Side-chain edits in a minibinder designed against a bacterial MOSC domain-containing protein

The target was a bacterial MOSC domain-containing protein.

Target sequence: MQVDRVVALHLKPESGGVAPVKALDAVAGKGFVGDKCFGRRHRQVLFISSTHLEELGFDPGQLREQVTVTLPTLQSLPVGTIVAVGDVEFEIEQDCEPCSRMAQMMGEEPEAFIARSSFKRGMLMKVRTSGTIRIGDEVKILGASA

Starting binder sequence: SLSALSRRQKEAFVRELRALVRFKRAYKANGGRSSEADKAELRRAAEAAKDVPDEFEDYFEDYLHEAMRLGEEELDRVAREILSQ

Folding the sequences together gives this model.
């Protein structure tokens, strides 16, 4: 019996870089405490499926995501879908677009990188409820926002 | 802010952004296909923007996602904003 879970968490500090962490403190409407995306009106958090990281050939954190989950259907969920991680709720806001700047940084041709990574690059989320999420927390799809 | 970029770098940044949005919209609209013209322009625009430092990637991604969310008319506003700095 398989349950979807958090397998990796990363923080993006204001000072730069991407740091692996064991827990993140979510604040409703803001994002993760200590993360450079904290306080953004949009695109507060990036989720990616571990299945897609493996397919694309990246380790967790290499695509600058905060939350890596075993949820293989993540990219098929419509905008507005509520995803719970433990007791914390996130709302899917927008597909994360693979971009030519990332391709350049990876040393790849832009059109080739975009073709192989479209709809596999993650989902941008808003934080709906406050709380702490941790590696190993259960991931559940709760449906559309009320 | 992009104010630290030279005028030429700002123009290259905007060119790459336009080329990418055009490419992405066509790609999504046509089931993962794009014209040879769109591919060639994206490649040329990305090459021209190689000297834009990596530290500006977050700005680029923000503009990209806003343009994809709001529509291509947003690109004209963004270009004016960037080039006026």
């Amino acid at each position: 019996m398989q349950v979807d879970r958090v397998v990796a968490l990363h923080l993006k500090p204001e000072s730069g870089g991407v740091a692996p962490v064991k827990a993140l403190d979510a604040v409703a409407g803001k994002g993760f405490v200590g993360d450079k995306c904290f306080g953004r009106r949009h695109r507060q958090v990036l989720f990616i499926s571990s299945t897609h990281l493996e397919e694309l050939g990246f380790d967790p954190g290499q695509l600058r995501e905060q939350v890596t989950v075993t949820l293989p259907t993540l990219q098929s969920l419509p905008v507005g879908t509520i995803v719970a991680v433990g007791d914390v709720e996130f709302e899917i806001e927008q597909d994360c677009e693979p971009c030519s700047r990332m391709a350049q940084m990876m040393g790849e041709e832009p059109e080739a990188f975009i073709a192989r990574s479209s709809f596999k690059r993650g989902m941008l989320m808003k934080v709906r409820t406050s709380g702490t999420i941790r590696i190993g927390d259960e991931v559940k799809i709760l449906g559309a926002s009320a | 802010s992009l104010s630290a970029l030279s005028r030429r770098q700002k123009e290259a940044f905007v060119r790459e952004l336009r080329a990418l949005v055009r490419f992405k919209r066509a790609y999504k609209a046509n089931g993962g296909r794009s014209s040879e013209a769109d591919k060639a322009e994206l490649r040329r625009a990305a090459e021209a923007a190689k000297d834009v430092p990596d530290e500006f990637e977050d700005y680029f991604e923000d503009y990209l996602h806003e343009a994809m969310r709001l529509g291509e008319e947003e690109l004209d506003r963004v270009a004016r904003e960037i080039l006026s700095q």

All structures and binding outcomes described here are computed predictions, with no affinity measurements behind them.

The first trial changed binder His65 to Asn. The histidine, in helix 3, had packed against target Arg43, Gln94, Cys96, Glu97 and Leu124 and made backbone-mediated hydrogen bonds with Gln94 and Glu97. The modelled interaction got weaker. The binder adopted a different pose, in which Asn65 had no lasting contact, suggesting that the histidine had helped to seat it. The starting design remained the baseline.

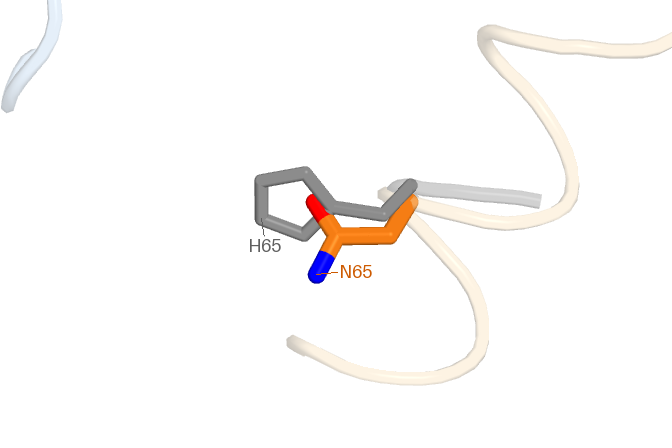
His65 to Asn, with the old binder superposed on the new pose, the old side chain gray and the new one orange; target residues, blue in close-ups, are too distant to appear here. Dashes in these pictures mark polar contacts in a single prediction; the description keeps to bonds found in a majority of the models.

Trial 2 changed Lys28 to Arg in helix 1, where the lysine formed salt bridges with target Asp95 and Glu97 and lay against Phe119. The edit was predicted to be neutral and was not kept. Arginine reproduced these contacts, so either long, positive side chain appeared to suit this acidic patch.

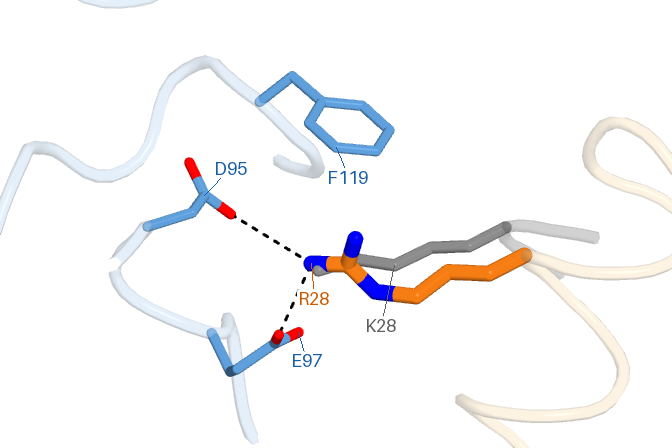
Lys28 to Arg beside target Asp95, Glu97 and Phe119.

Trial 3 combined Glu16 to Thr, Lys28 to Glu and Arg43 to Ile. Binder Glu16 had hydrogen-bonded to target Ser100 and paired with Arg101, Lys28 had bridged Asp95 and Glu97, and binder Arg43, in helix 2, had paired with Glu109 and Glu111. The set was predicted to be strongly deleterious and was discarded. No reliable pose emerged. Losing complementary charges at three sites was a plausible cause, though their separate effects were unresolved.

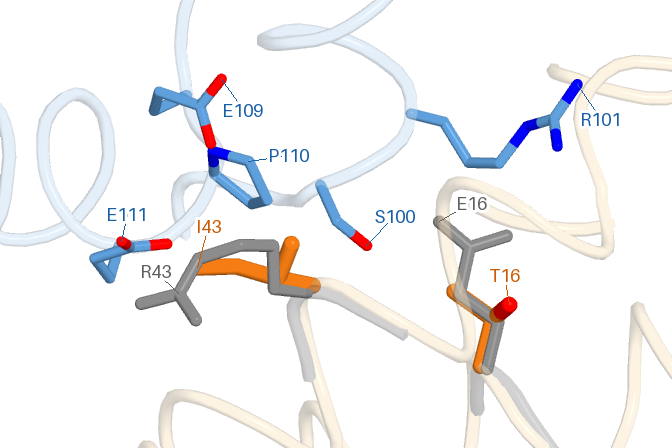
Arg43 to Ile and Glu16 to Thr, superposed on the earlier pose, with target Ser100, Arg101, Glu109, Pro110 and Glu111.

Trial 4 introduced Leu20 to Glu, Lys24 to Leu and Asp58 to Leu. Leu20 had touched target Cys99, Lys24 had paired with Glu97 and hydrogen-bonded to Ser118, and Asp58 had formed salt bridges with Lys36 and Arg64. The modelled interaction got stronger, and this variant became the baseline. Glu20 packed against Cys99, Ser100 and Ile114 and hydrogen-bonded to both the backbone and side chain of Ser100. Leu24 rested on Glu97 and Leu58 on Lys36. Binder Glu61 also gained a salt bridge with target Arg121, while Leu64 left Glu97. The new hydrogen bonds may have outweighed the lost ion pairs, but no edit was tested alone.

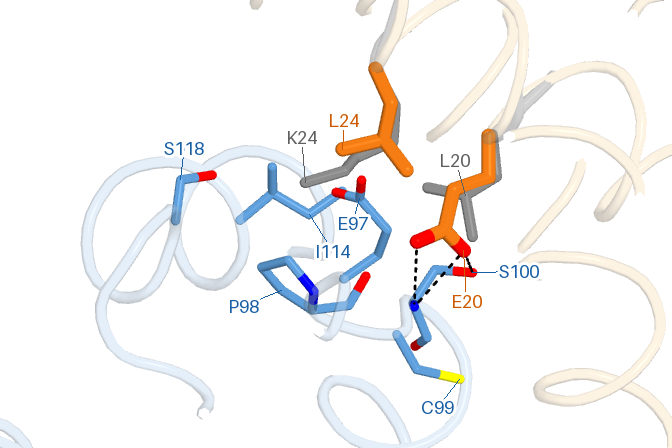
Leu20 to Glu and Lys24 to Leu with target Glu97, Pro98, Cys99, Ser100, Ile114 and Ser118.

In trial 5, the edits were Lys39 to Glu, Glu57 to Met and Phe60 to Pro. Lys39 had lain against target Glu111, Glu57 had paired with Arg64 and touched Arg101 and Met105, and Phe60 had covered Cys99 and Arg101. The modelled interaction became much weaker, leaving the baseline unchanged. In a shifted pose, Glu39 faced the like charge of Glu111, Met57 retained only Arg101, and Pro60 merely grazed target Lys12. Repulsion, a lost salt bridge and proline's disruption of helix 3 could all have contributed.

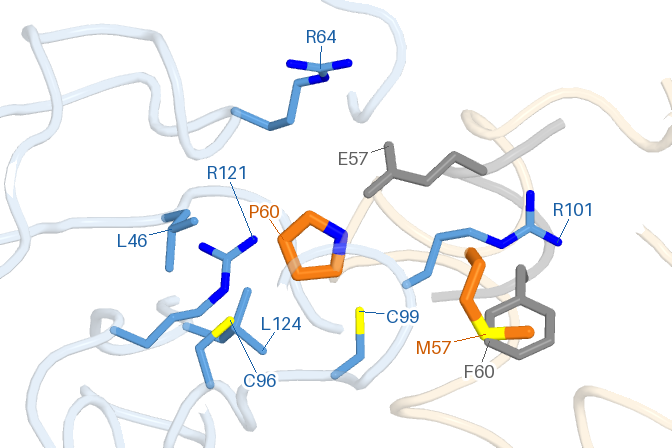
Phe60 to Pro and Glu57 to Met, with the old binder superposed on the new pose, near target residues including Arg64, Cys99 and Arg101.

Trial 6 lengthened binder Asp54, which touched target Met105, to Glu. The edit was predicted to be deleterious and was dropped. Glu54 still reached Met105, and binder Leu58 gained a contact with Arg40, but Glu16, Glu57 and Glu61 lost their packing against target Arg101, Met105 and Cys99, respectively. The extra length may have unsettled the surrounding interface.

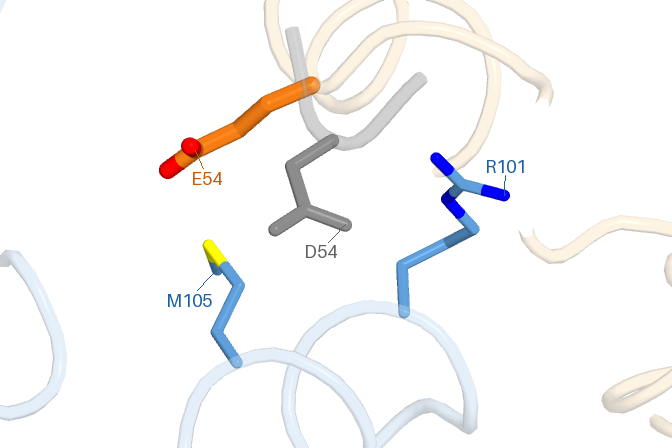
Asp54 to Glu near target Arg101 and Met105.

Trial 7 changed Tyr59 to Glu at a helix 3 position with no persistent target contact. The modelled interaction was essentially unchanged, and the baseline stood. Glu59 only brushed target Lys36, and contacts were both gained and lost elsewhere, consistent with a peripheral position.

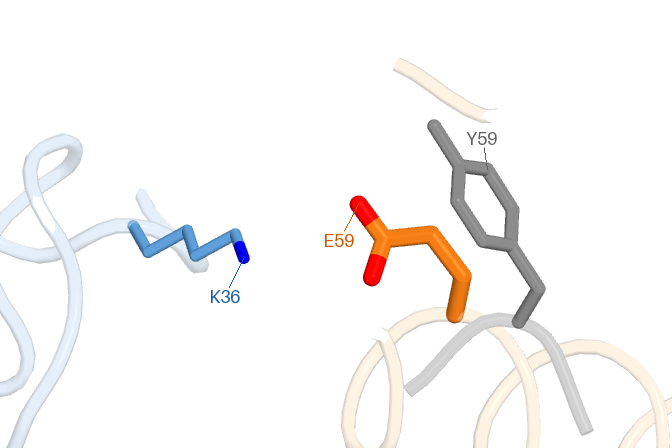
Tyr59 to Glu near target Lys36.

Trial 8 made the edits Tyr27 to Phe, Phe60 to Met and Glu61 to Ile. Tyr27 had rested on target Ala115, Phe60 on Cys99 and Arg101, and Glu61 had touched Cys99 while pairing with Arg121. The modelled interaction weakened, and the edits were set aside. Phe27 kept Ala115 and added Ser118, whereas neither Met60 nor Ile61 held a stable contact. The loss therefore probably arose in helix 3, although the trial could not establish this.

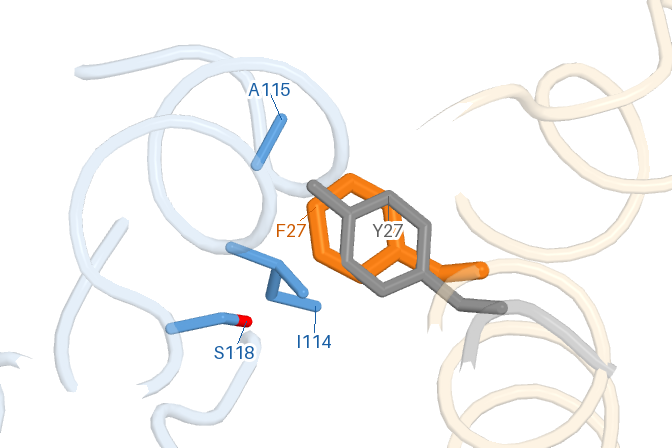
Tyr27 to Phe with target Ile114, Ala115 and Ser118.

Trial 9 changed Lys28 to Phe, at the position that bridged target Asp95 and Glu97 and touched Phe119. This was predicted to be deleterious, so lysine stayed. The ring packed against Glu97, Ser118 and Phe119 but could form no salt bridges. Together with the tolerance of arginine, this suggested that positive charge mattered more here than additional packing.

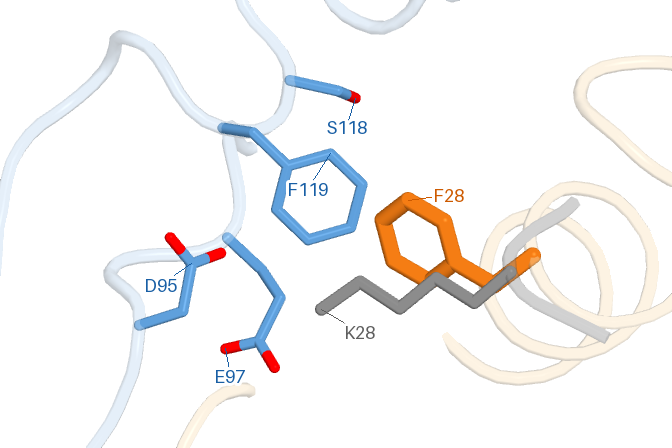
Lys28 to Phe with target Asp95, Glu97, Ser118 and Phe119.

Trial 10 changed His65 to Lys. The histidine still contacted target Arg43, Gln94, Cys96, Glu97 and Leu124. A much weaker modelled interaction resulted, and the edit was discarded. Lys65 only skimmed Arg43 and Gln94, the backbone hydrogen bonds disappeared and the pose shifted. A long, flexible cation probably fitted poorly in this site beside the target's arginine.

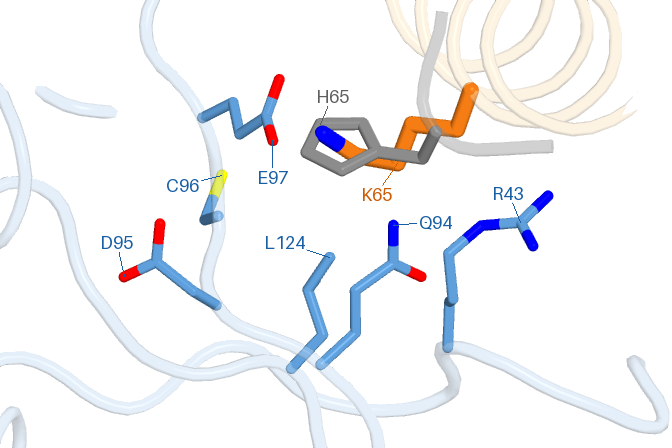
His65 to Lys with target Arg43, Gln94, Asp95, Cys96, Glu97 and Leu124.

Trial 11 repeated His65 to Asn, now on the baseline from trial 4, where the histidine made the same contacts as at the start. The edit was predicted to be beneficial and was carried forward. Asn65 preserved both hydrogen bonds and the packing against target Cys96, Glu97 and Leu124, and binder Leu64 regained Glu97. The contrast with trial 1 suggested that the intervening edits held the pose well enough for a smaller amide to settle into the site.

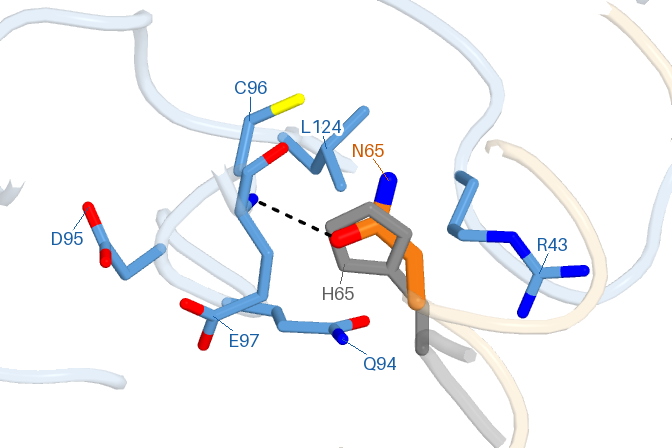
His65 to Asn with target Arg43, Gln94, Asp95, Cys96, Glu97 and Leu124.

Trial 12 combined Glu20 to His, Lys28 to Glu and Leu42 to Asn. Glu20 had hydrogen-bonded to target Ser100, Lys28 had paired with Asp95 and Glu97, and Leu42 had packed against Pro110. The modelled interaction was far weaker, and none of the edits was kept. The binder could not be placed with confidence. As in trial 3, Glu28 would have faced two acidic residues, but the accompanying edits might have been equally responsible.

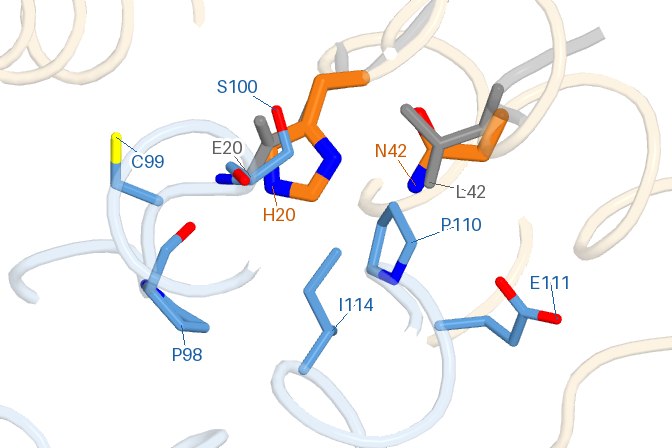
Glu20 to His and Leu42 to Asn, superposed on the earlier pose, near target residues including Ser100, Pro110 and Ile114.

Trial 13 altered helix 3 through Phe60 to Leu, Asp62 to Thr and Asn65 to Asp. Phe60 had covered target Cys99 and Arg101, Asp62 had paired with target Arg40 and Arg43, and Asn65 had hydrogen-bonded to Gln94 and Glu97. These edits were predicted to be highly deleterious, and the baseline was retained. No dependable pose was obtained. Possible causes included the smaller side chain at position 60, the lost arginine pairing and a new negative charge near Glu97.

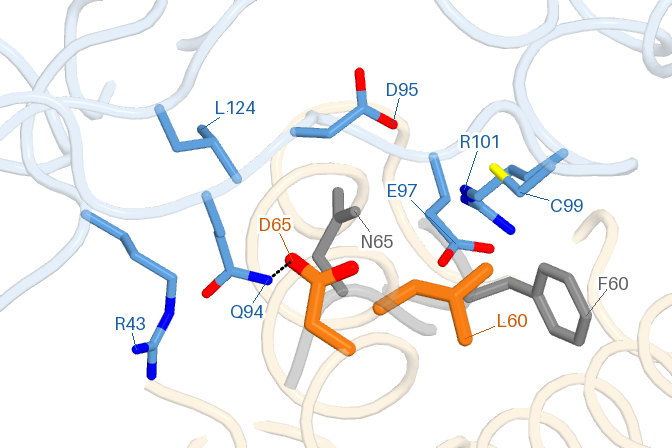
Asn65 to Asp and Phe60 to Leu near target residues including Gln94, Glu97, Cys99 and Arg101.

Trial 14 joined Phe60 to Leu with two reversions, Leu58 to Asp and Asn65 to His. Leu58 had by then lain against target Arg64, Phe60 against Cys99 and Arg101, and Asn65 against Cys96, Glu97 and Leu124. The modelled interaction got much weaker, so the set was dropped. Asp58 and His65 recovered their original contacts, while Leu60 touched Arg101 but not Cys99. Losing the aromatic ring may have added to the cost of reversing trial 11, though the contacts did not fully explain so large a decline.

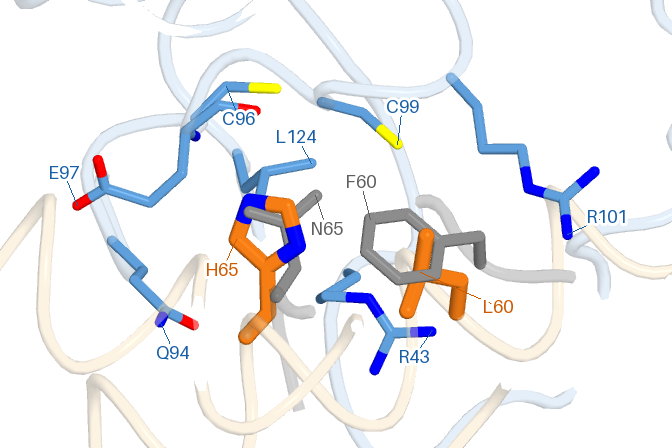
Asn65 to His and Phe60 to Leu near target residues including Gln94, Glu97, Cys99 and Arg101.

Trial 15 changed Arg15 to Asn in helix 1, where the arginine had no regular target partner. The predicted effect was neutral, and the edit was not adopted. Asn15 found no partner either, as expected for a position outside the interface.

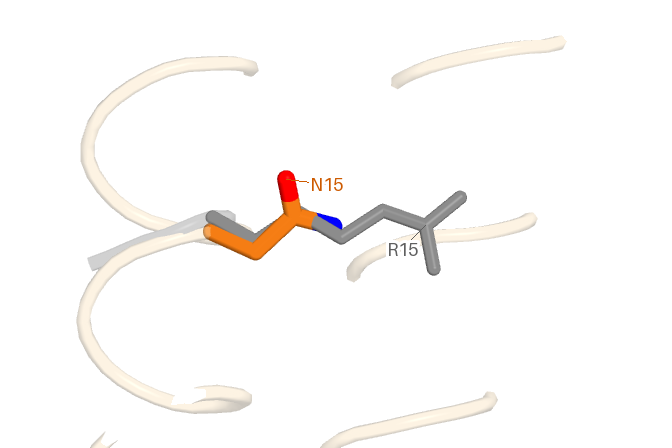
Arg15 to Asn, with no target residue near enough to be drawn.

Trial 16 changed Phe13 to Leu, also at a helix 1 position without a sustained target contact. The modelled interaction strengthened, making this the new baseline. Leu13 packed against target Arg101, while binder Lys39 gained a contact with Glu111 and Glu57 one with Met102. The smaller side chain may have allowed a closer fit around Arg101.

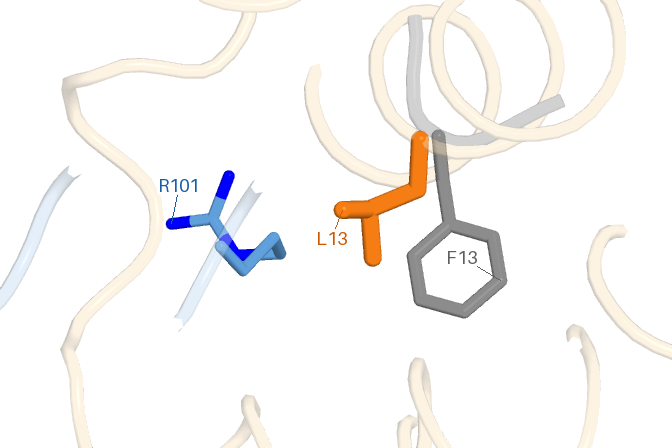
Phe13 to Leu beside target Arg101.

Trial 17 changed Phe23 to His. The phenylalanine had packed against target Glu111 and Ile114. The edit was predicted to make little difference and was not kept. His23 retained only Ile114, and binder Asn65 lost its packing against Glu97. A more polar ring apparently served about as well here.

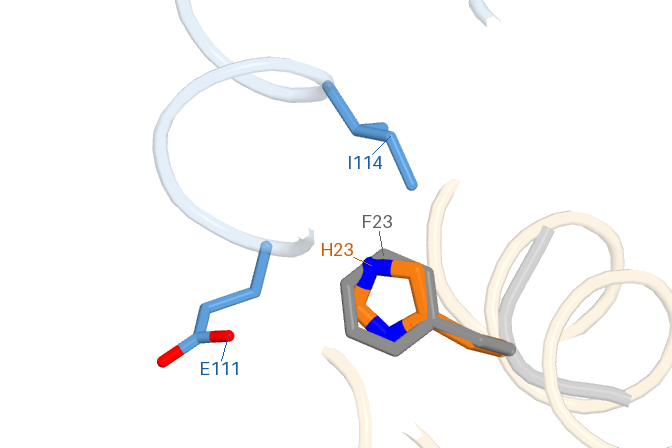
Phe23 to His with target Glu111 and Ile114.

The best design was that of trial 16, with a modelled interaction far stronger than at the start and a confidently predicted interface. It carried Phe13 to Leu, Leu20 to Glu, Lys24 to Leu, Asp58 to Leu and His65 to Asn.

Final binder sequence: SLSALSRRQKEALVRELRAEVRFLRAYKANGGRSSEADKAELRRAAEAAKDVPDEFELYFEDYLNEAMRLGEEELDRVAREILSQ

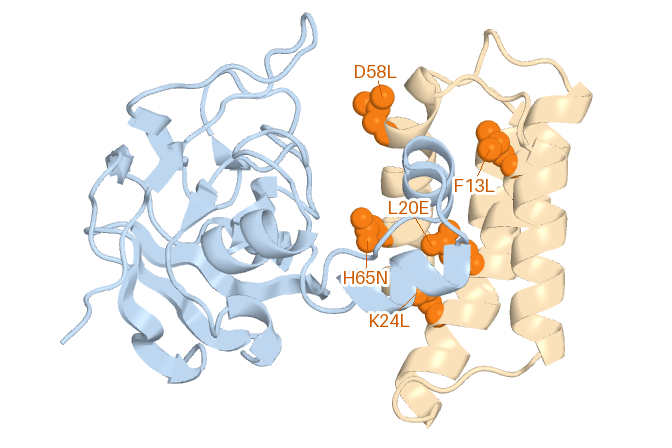
The final complex, with the target pale blue, the binder pale orange and side chains differing from the start as orange spheres.

Overall, the predictions favored a binder that gripped the target segment from Gln94 to Arg101 between helices 1 and 3. They favored Lys or Arg at binder position 28 against target Asp95 and Glu97, and Leu at position 13 against Arg101. Position 65 called for a compact hydrogen-bonding side chain, with Asn preferred to His only after the edits at positions 20, 24 and 58. Evidence from combined edits also supported Glu20 at target Ser100, Phe60 over Cys99 and Arg101, and matched charges around them: binder Glu16, Glu57, Glu61 and Asp62 facing target arginines, and binder Arg43 facing Glu109 and Glu111. Positions 15, 23 and 59 tolerated the edits tried. The predictions argued against Phe at position 28, Lys at 65 and Glu at 54 and, less directly, against replacing Phe60 or placing acidic side chains opposite the target's acidic patches.